Designing a minibinder against RNA polymerase sigma-24

The binder covers a largely helical surface of the actinomycete RNA polymerase subunit sigma-24 (possibly one domain of it), where aromatic and aliphatic side chains lie beside an acidic loop. All structures and binding outcomes here are computed predictions, and none comes from an experiment.

Target sequence: MKADRQTEAFTAFVRETGTQLHHAAMLLTGDHHLAEDLTQSTYAKVFVHWRRVSTTDSPIAYARTTLLNTFLSHRRLRRNTERPTDDVRQHTRTDDSRPDVDPGARVDLLTALATLPPIDRAVVVLRYWEDRSVAETAADLGLTESVVRTRARRALQRLRPLIDVPERTSP

Starting binder, 77 residues: MEDLEEIFLERKKELVADLVEEYKKSGKNSSEIVEKLERLYRSMSSFFKIISKKNSEEVKEFEEEIKKLIEKYKKEA

In silico complex, binder last:
């Protein structure tokens, strides 16, 4: 049963890495169901190449790269299919990024990240979750380093008031 | 919100441990690990100033640990 040994090793890998990849997927997608889909897609791709991946020094690095590339492919597909030139009111397009928030709960970081455009989310995750350099992030996203720095700064600034506790802002 | 600070802090600890382990295995230039640790320190400090609870003791303690690692490897460079 040679396939059972590879399956057992892959299952152990998923157990060992699942929390980290799921957290990254949650940060990218902002939605529990989409994060599960992204994570499952990532592991499916890792599994296809598992015999090779399992012999590398860092199967988790392969999985992380696969996760980000899978997310970027989804972002590219949506951009190509959502290119209406007739007056898309961007300030009114919140249907794909609308977080699911309980009425009595504070906005958490995952919900706040969901309000960002997908590429800005990817910048935050690559820069601060994966600790990739500005140059590496720029190359991965097809952006200049200047744009990465600007998007990162703006994304964090946008996130701050959504996370900050507003008790001190009462009149 | 407490979950997100802890999640990111655990992630940063893992990244630091990975850097140290990579350095030990490769025996590479200690100035390279210093540069990577300094970059990680700056990006994490900027990040936690925005998303962390005010005056998080756990974040501050880990920031000091990274500074100690940086100084340690500078002496080896």
């Amino acid at each position: 049963m040679k396939a059972d040994r590879q399956t057992e090793a892959f299952t152990a890998f998923v157990r060992e890495t699942g929390t980290q990849l799921h957290h990254a997927a949650m940060l990218l997608t902002g939605d529990h169901h989409l994060a599960e889909d992204l994570t499952q897609s990532t592991y499916a791709k890792v599994f296809v190449h598992w015999r090779r991946v399992s012999t590398t020094d860092s199967p988790i690095a392969y999985a992380r790269t696969t996760l980000l590339n899978t997310f970027l492919s989804h972002r590219r597909l949506r951009r190509n299919t959502e290119r209406p030139t007739d007056d898309v009111r961007q300030h009114t397009r919140t249907d794909d990024s609308r977080p699911d928030v309980d009425p009595g709960a504070r906005v958490d970081l995952l919900t706040a990240l969901a309000t960002l455009p997908p590429i800005d989310r990817a910048v935050v995750v690559l820069r601060y979750w994966e600790d990739r350099s500005v140059a590496e992030t720029a190359a991965d996203l097809g952006l200049t380093e200047s744009v990465v720095r600007t998007r990162a700064r703006r994304a964090l600034q946008r996130l701050r008031p959504l996370i900050d506790v507003p008790e001190r802002t009462s009149p | 919100m407490e979950d997100l600070e802890e999640i990111f802090l655990e992630r940063k600890k893992e990244l630091v441990a990975d850097l140290v382990e990579e350095y030990k295995k490769s025996g590479k230039n200690s100035s390279e690990i210093v540069e990577k640790l300094e970059r990680l320190y700056r990006s994490m400090s900027s990040f936690f100033k925005i998303i962390s609870k005010k005056n998080s003791e756990e974040v501050k303690e880990f920031e000091e640990e990274i500074k100690k690692l940086i100084e340690k490897y500078k002496k080896e460079a």

Each round makes one mutation in the reference, the best binder so far.

Round 1. Q: How does L40V, in the binder's second helix, fare? A: The calculation favors it, so it becomes the reference. Leu40 packs against target Asp131, which valine only grazes. The binder shifts, bringing its Arg39 against Asp131 and its Phe47 against target Val124, while its Lys12 gains a hydrogen bond to the target's Trp129 backbone. A smaller side chain may allow closer seating.

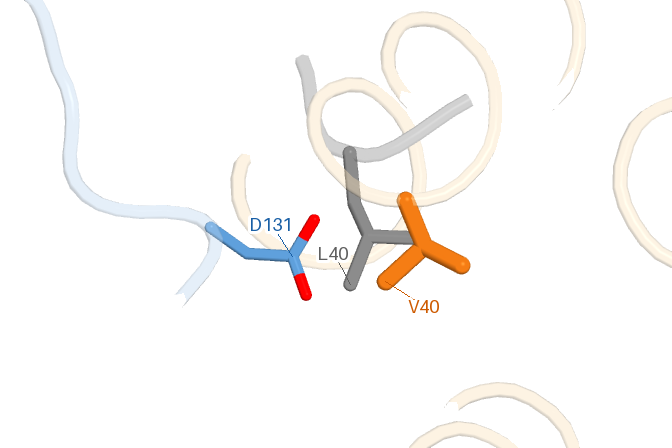
L40V beside target Asp131, with the old side chain gray, the new one orange and target residues blue. Throughout, dashed lines are the polar contacts of just the one model drawn; the text goes by what most predictions agree on, which may be fewer bonds.

Round 2. Q: What comes of I51L, also in the second helix? A: It is strongly disfavored. Ile51 rests on target Leu109 and Ile163, whereas the leucine variant has no reliable pose. Both residues are hydrophobic, so isoleucine's branching may matter.

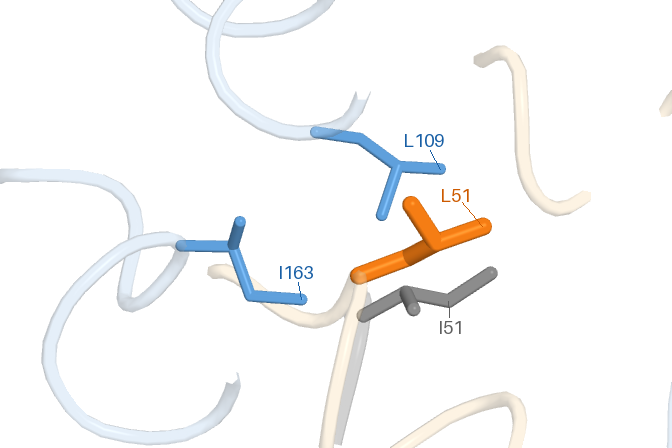
I51L overlaid on the reference pose, with target Leu109 and Ile163.

Round 3. Q: What happens with V40Y? A: The calculation disfavors it heavily. Tyrosine restores packing on target Asp131, but binder Arg39 loses its packing and backbone hydrogen bond to that residue. As in round 1, bulk here seems to hinder a neighbor's approach.

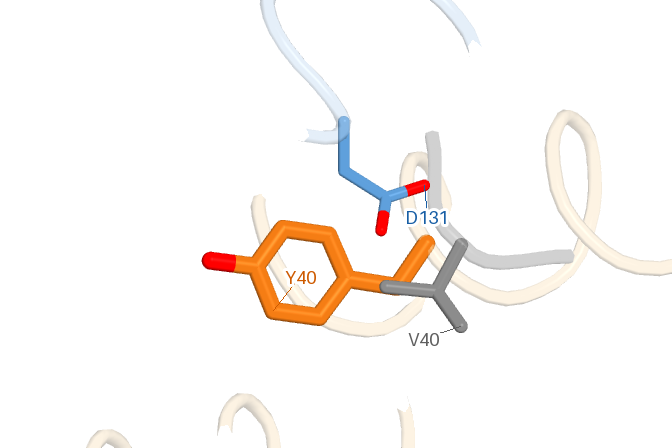
V40Y beside target Asp131.

Round 4. Q: How does F8M, in the first helix, compare? A: It is strongly disfavored. Methionine touches target Trp129 as phenylalanine does, yet binder Arg39 loses its contacts with target Asp131 and Ser133. A flexible chain may steady the binder less well than a flat ring.

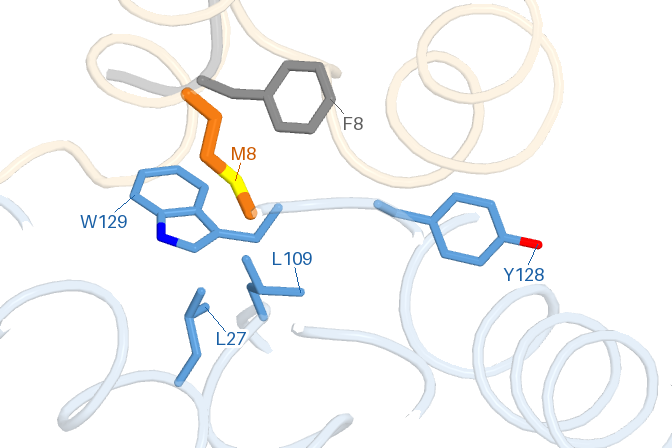
F8M among target Leu27, Leu109, Tyr128 and Trp129.

Round 5. Q: What does S43E do in the second helix? A: The reference is favored by a wide margin. Ser43 packs on target Tyr128 and hydrogen-bonds to its backbone and to Asp131. Glutamate trades all this for a salt bridge with target Arg127, and the binder shifts. A long acid probably fits poorly so near Asp131.

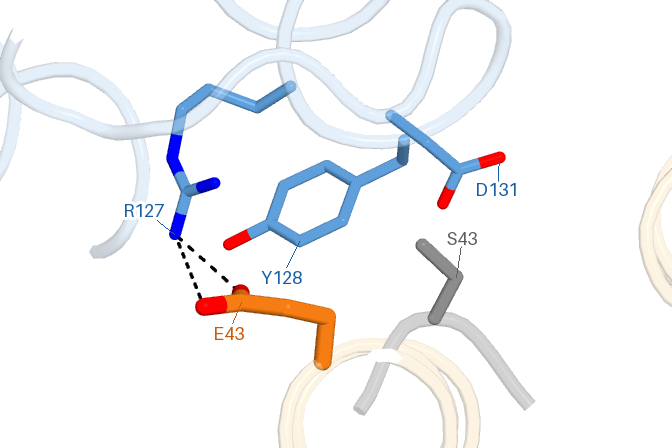
S43E with target Arg127, Tyr128 and Asp131.

Round 6. Q: What is the result of R39K, in the same helix? A: It is heavily disfavored. Lysine keeps the salt bridge to target Glu136 and the packing on Ser133, but loses arginine's packing and backbone hydrogen bond at Asp131 as the pose moves. Positive charge alone seems insufficient.

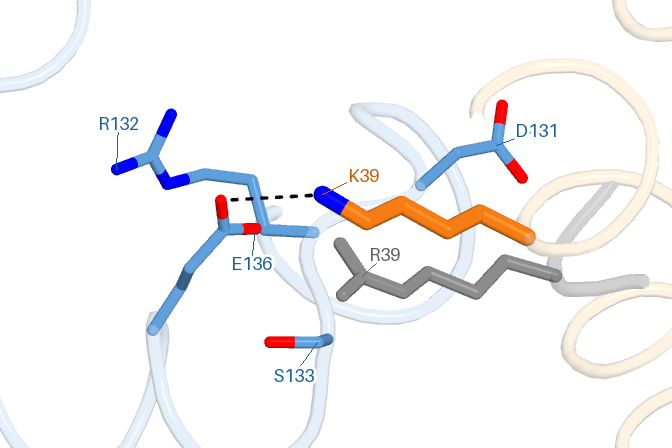
R39K with target Asp131, Arg132, Ser133 and Glu136.

Round 7. Q: How does L4E, early in the first helix, turn out? A: The calculation strongly disfavors it. Leu4 lies against target Leu110, and with glutamate the binder cannot be placed with confidence. Putting a charge against a hydrophobic surface is a likely cost.

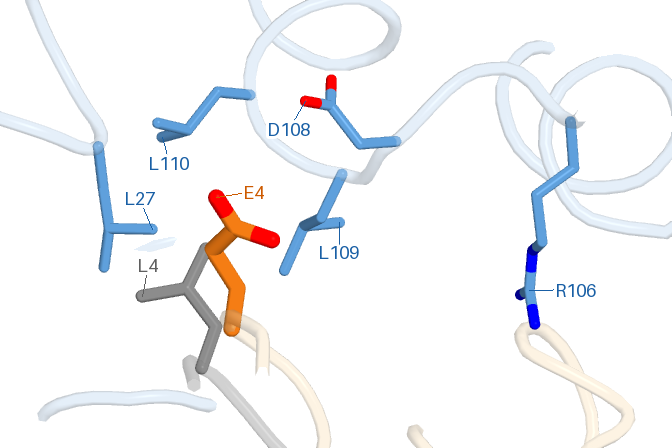
L4E near target Leu27, Arg106, Asp108, Leu109 and Leu110.

Round 8. Q: What follows from I50D, in the second helix? A: It is disfavored by a large margin. Ile50 packs on target Leu156, Leu159, Arg160 and Ile163, while the aspartate variant's pose is uncertain. A short, charged side chain presumably cannot cover this mostly nonpolar patch.

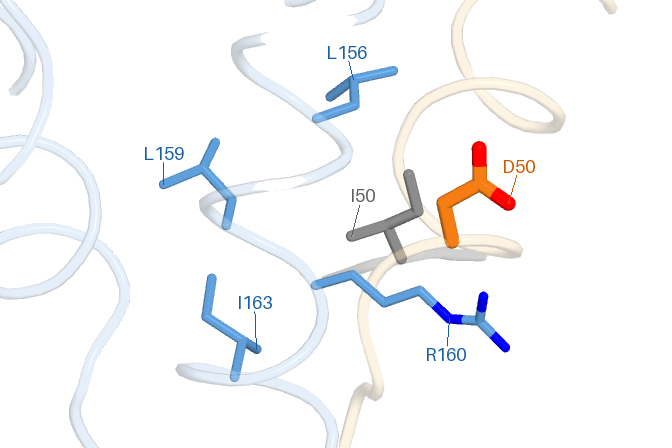
I50D with target Leu156, Leu159, Arg160 and Ile163.

Round 9. Q: How does L15H, in the first helix, perform? A: It is favored and joins Val40 in the reference. Histidine keeps leucine's packing on target Asp131 and adds a hydrogen bond, plausibly a better match for a carboxylate. The pose also shifts: binder Ile7 and Phe8 gain contact with target Leu109, and binder Leu4 moves from target Leu110 to Ile163.

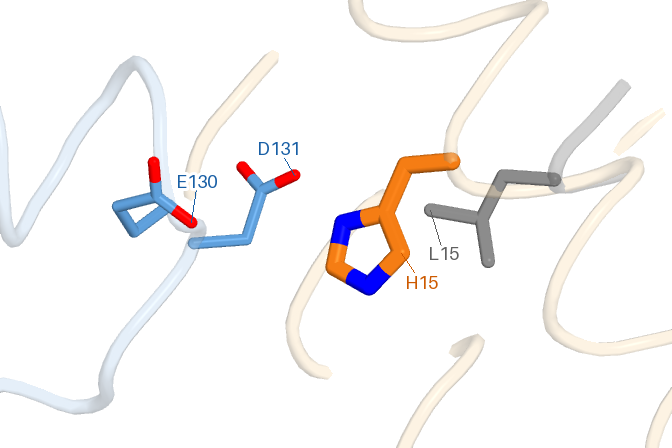
L15H beside target Glu130 and Asp131.

Round 10. Q: What is the outcome of F8W? A: The calculation disfavors it. Tryptophan keeps phenylalanine's packing on target Leu109, Tyr128 and Trp129, adding Leu27 and a hydrogen bond to the Tyr128 backbone. However, the binder moves, and its Arg11 loses a hydrogen bond to the Trp129 backbone. The larger ring may displace its neighbors.

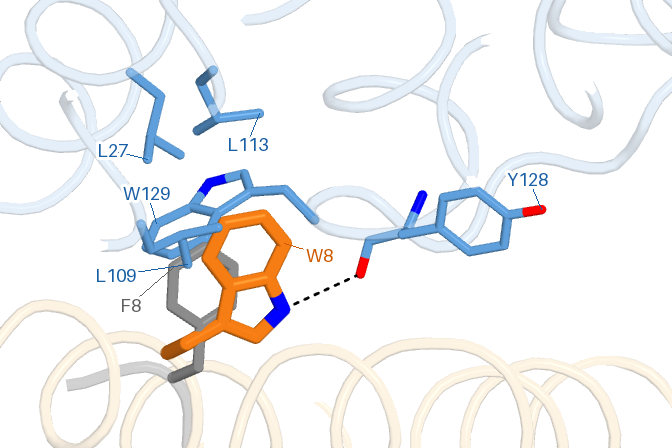
F8W, old binder overlaid on the new pose, with target Leu27, Leu109, Leu113, Tyr128 and Trp129.

Round 11. Q: What does M44Q do in the second helix? A: It is strongly disfavored. Met44 has no persistent target contact, yet the glutamine variant has no dependable pose. The contacts do not explain this; methionine may support the binder's own fold.

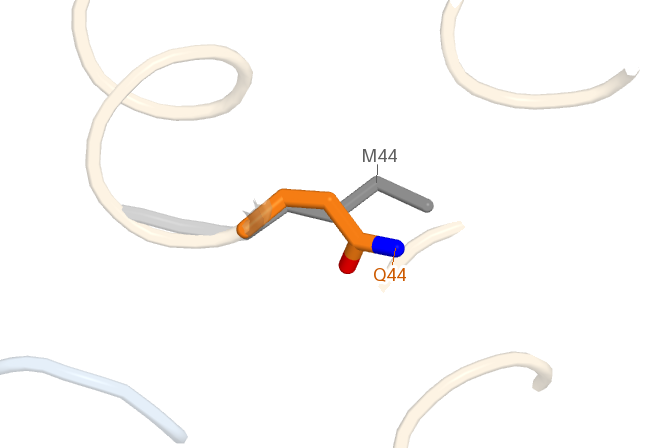
M44Q overlaid on the reference pose, with no target residue close enough to draw.

Round 12. Q: How does R11I, in the first helix, fare? A: The reference is favored over it. Isoleucine still packs on target Trp129 and removes a like charge near target Arg64, but gives up the Glu130 salt bridge and the hydrogen bond to the Trp129 backbone. The pose shifts, and those polar links appear to outweigh the repulsion.

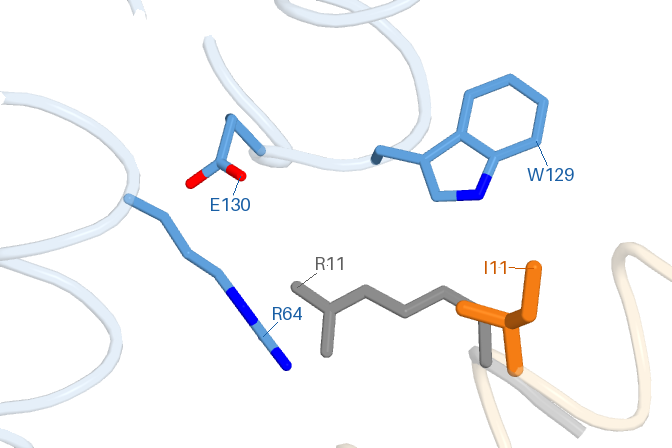
R11I with target Arg64, Trp129 and Glu130.

Round 13. Q: What comes of I7W, in the same helix? A: The calculation heavily disfavors it. Tryptophan adds target His23 to isoleucine's partners, Leu109 and Trp129. But the binder shifts, its Phe8 leaves Leu109, and its His15 loses the hydrogen bond to target Asp131. The extra bulk probably upsets the helix's seating.

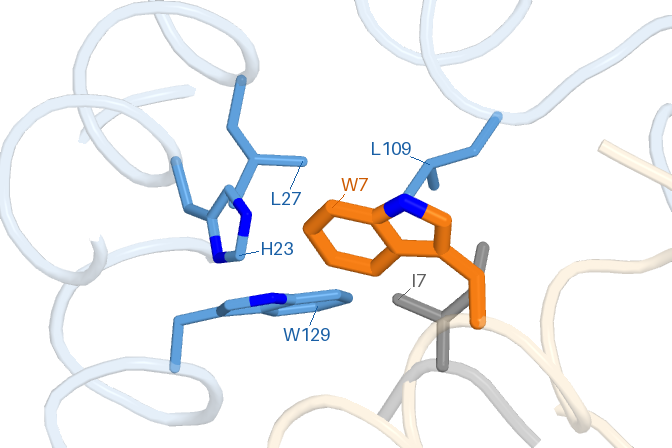
I7W among target His23, Leu27, Leu109 and Trp129.

Round 14. Q: What happens with S52G, in the loop after the second helix? A: The calculation favors it, and it is carried forward. Neither serine nor glycine holds a steady target contact. Elsewhere, binder Leu4 leaves target Leu109 for Arg160 and forms a hydrogen bond from its backbone to target Asp164. These changes do not clearly explain the result, though glycine may ease the turn out of the helix.

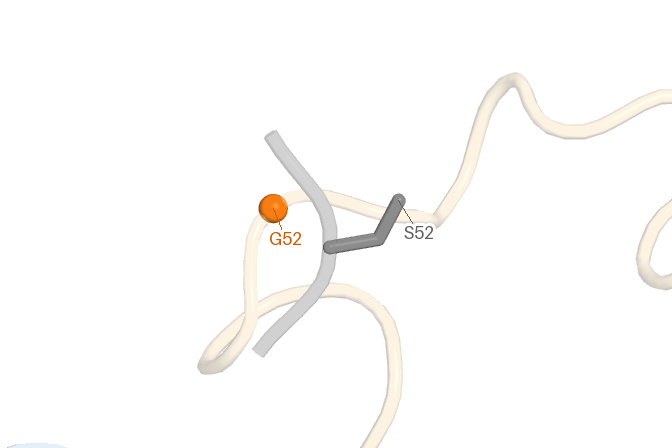
S52G, old binder overlaid on the new pose, with no target residue close enough to draw.

Round 15. Q: How does F8W fare with Gly52 present? A: It is again disfavored. Tryptophan once more adds target Leu27 and a hydrogen bond to the Tyr128 backbone, but the pose shifts and binder Met1 loses target Arg106 and Val107. Together with F8M, this suggests that phenylalanine has the size and shape the site prefers.

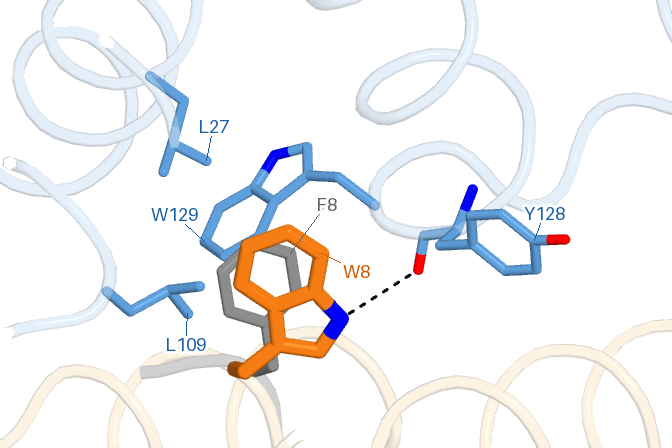
F8W, old binder overlaid on the new pose, with target Leu27, Leu109, Tyr128 and Trp129.

Round 16. Q: What is the effect of R39Q? A: It is disfavored. Glutamine packs on target Arg132 and Ser133 but forfeits the salt bridge with Glu136. Since lysine keeps that bridge and is also disfavored, arginine's shape probably counts along with its charge.

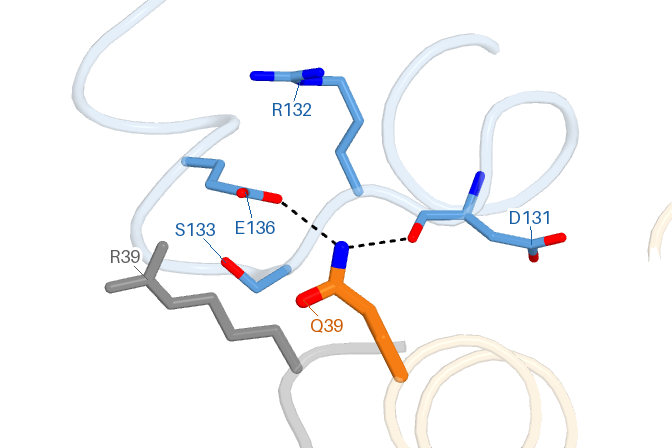
R39Q with target Asp131, Arg132, Ser133 and Glu136.

The best design carries L40V, L15H and S52G. The calculation strongly favors it over the start and predicts its interface with confidence.

Final sequence: MEDLEEIFLERKKEHVADLVEEYKKSGKNSSEIVEKLERVYRSMSSFFKIIGKKNSEEVKEFEEEIKKLIEKYKKEA

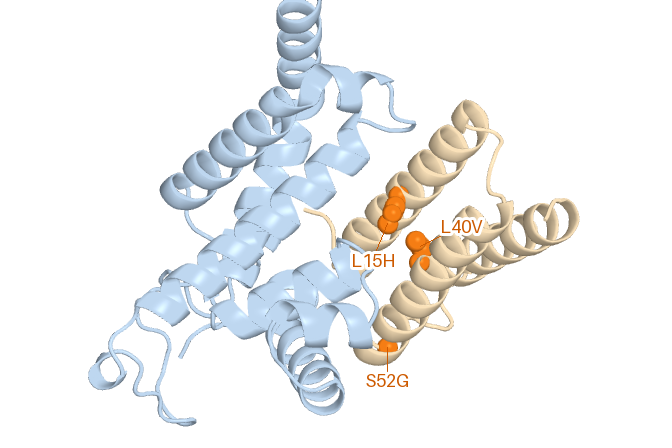
The final complex, with the target pale blue, the binder pale orange and the side chains that differ from the start as orange spheres.

On this target, the predictions favor well-fitted hydrophobic side chains in two places. Binder Ile7 and Phe8 cover target Leu109 and Trp129, while binder Leu4, Phe47, Ile50 and Ile51 share the surface running from target Tyr128 to Leu156, Arg160 and Ile163.

Along the target's acidic stretch, they favor positive charges and hydrogen-bond donors: binder Arg11 for Glu130, Arg39 for Glu136, and His15 and the small Ser43 for Asp131. A compact valine suits binder position 40. Away from the interface, Met44 and Gly52 are preferred to the alternatives tried.

They disfavor acids at binder positions 4, 43 and 50, large rings at 7 and 40, and replacing either arginine. Even the seemingly mild F8M, F8W and I51L are disfavored, and a contact gained at one position is often accompanied by losses elsewhere.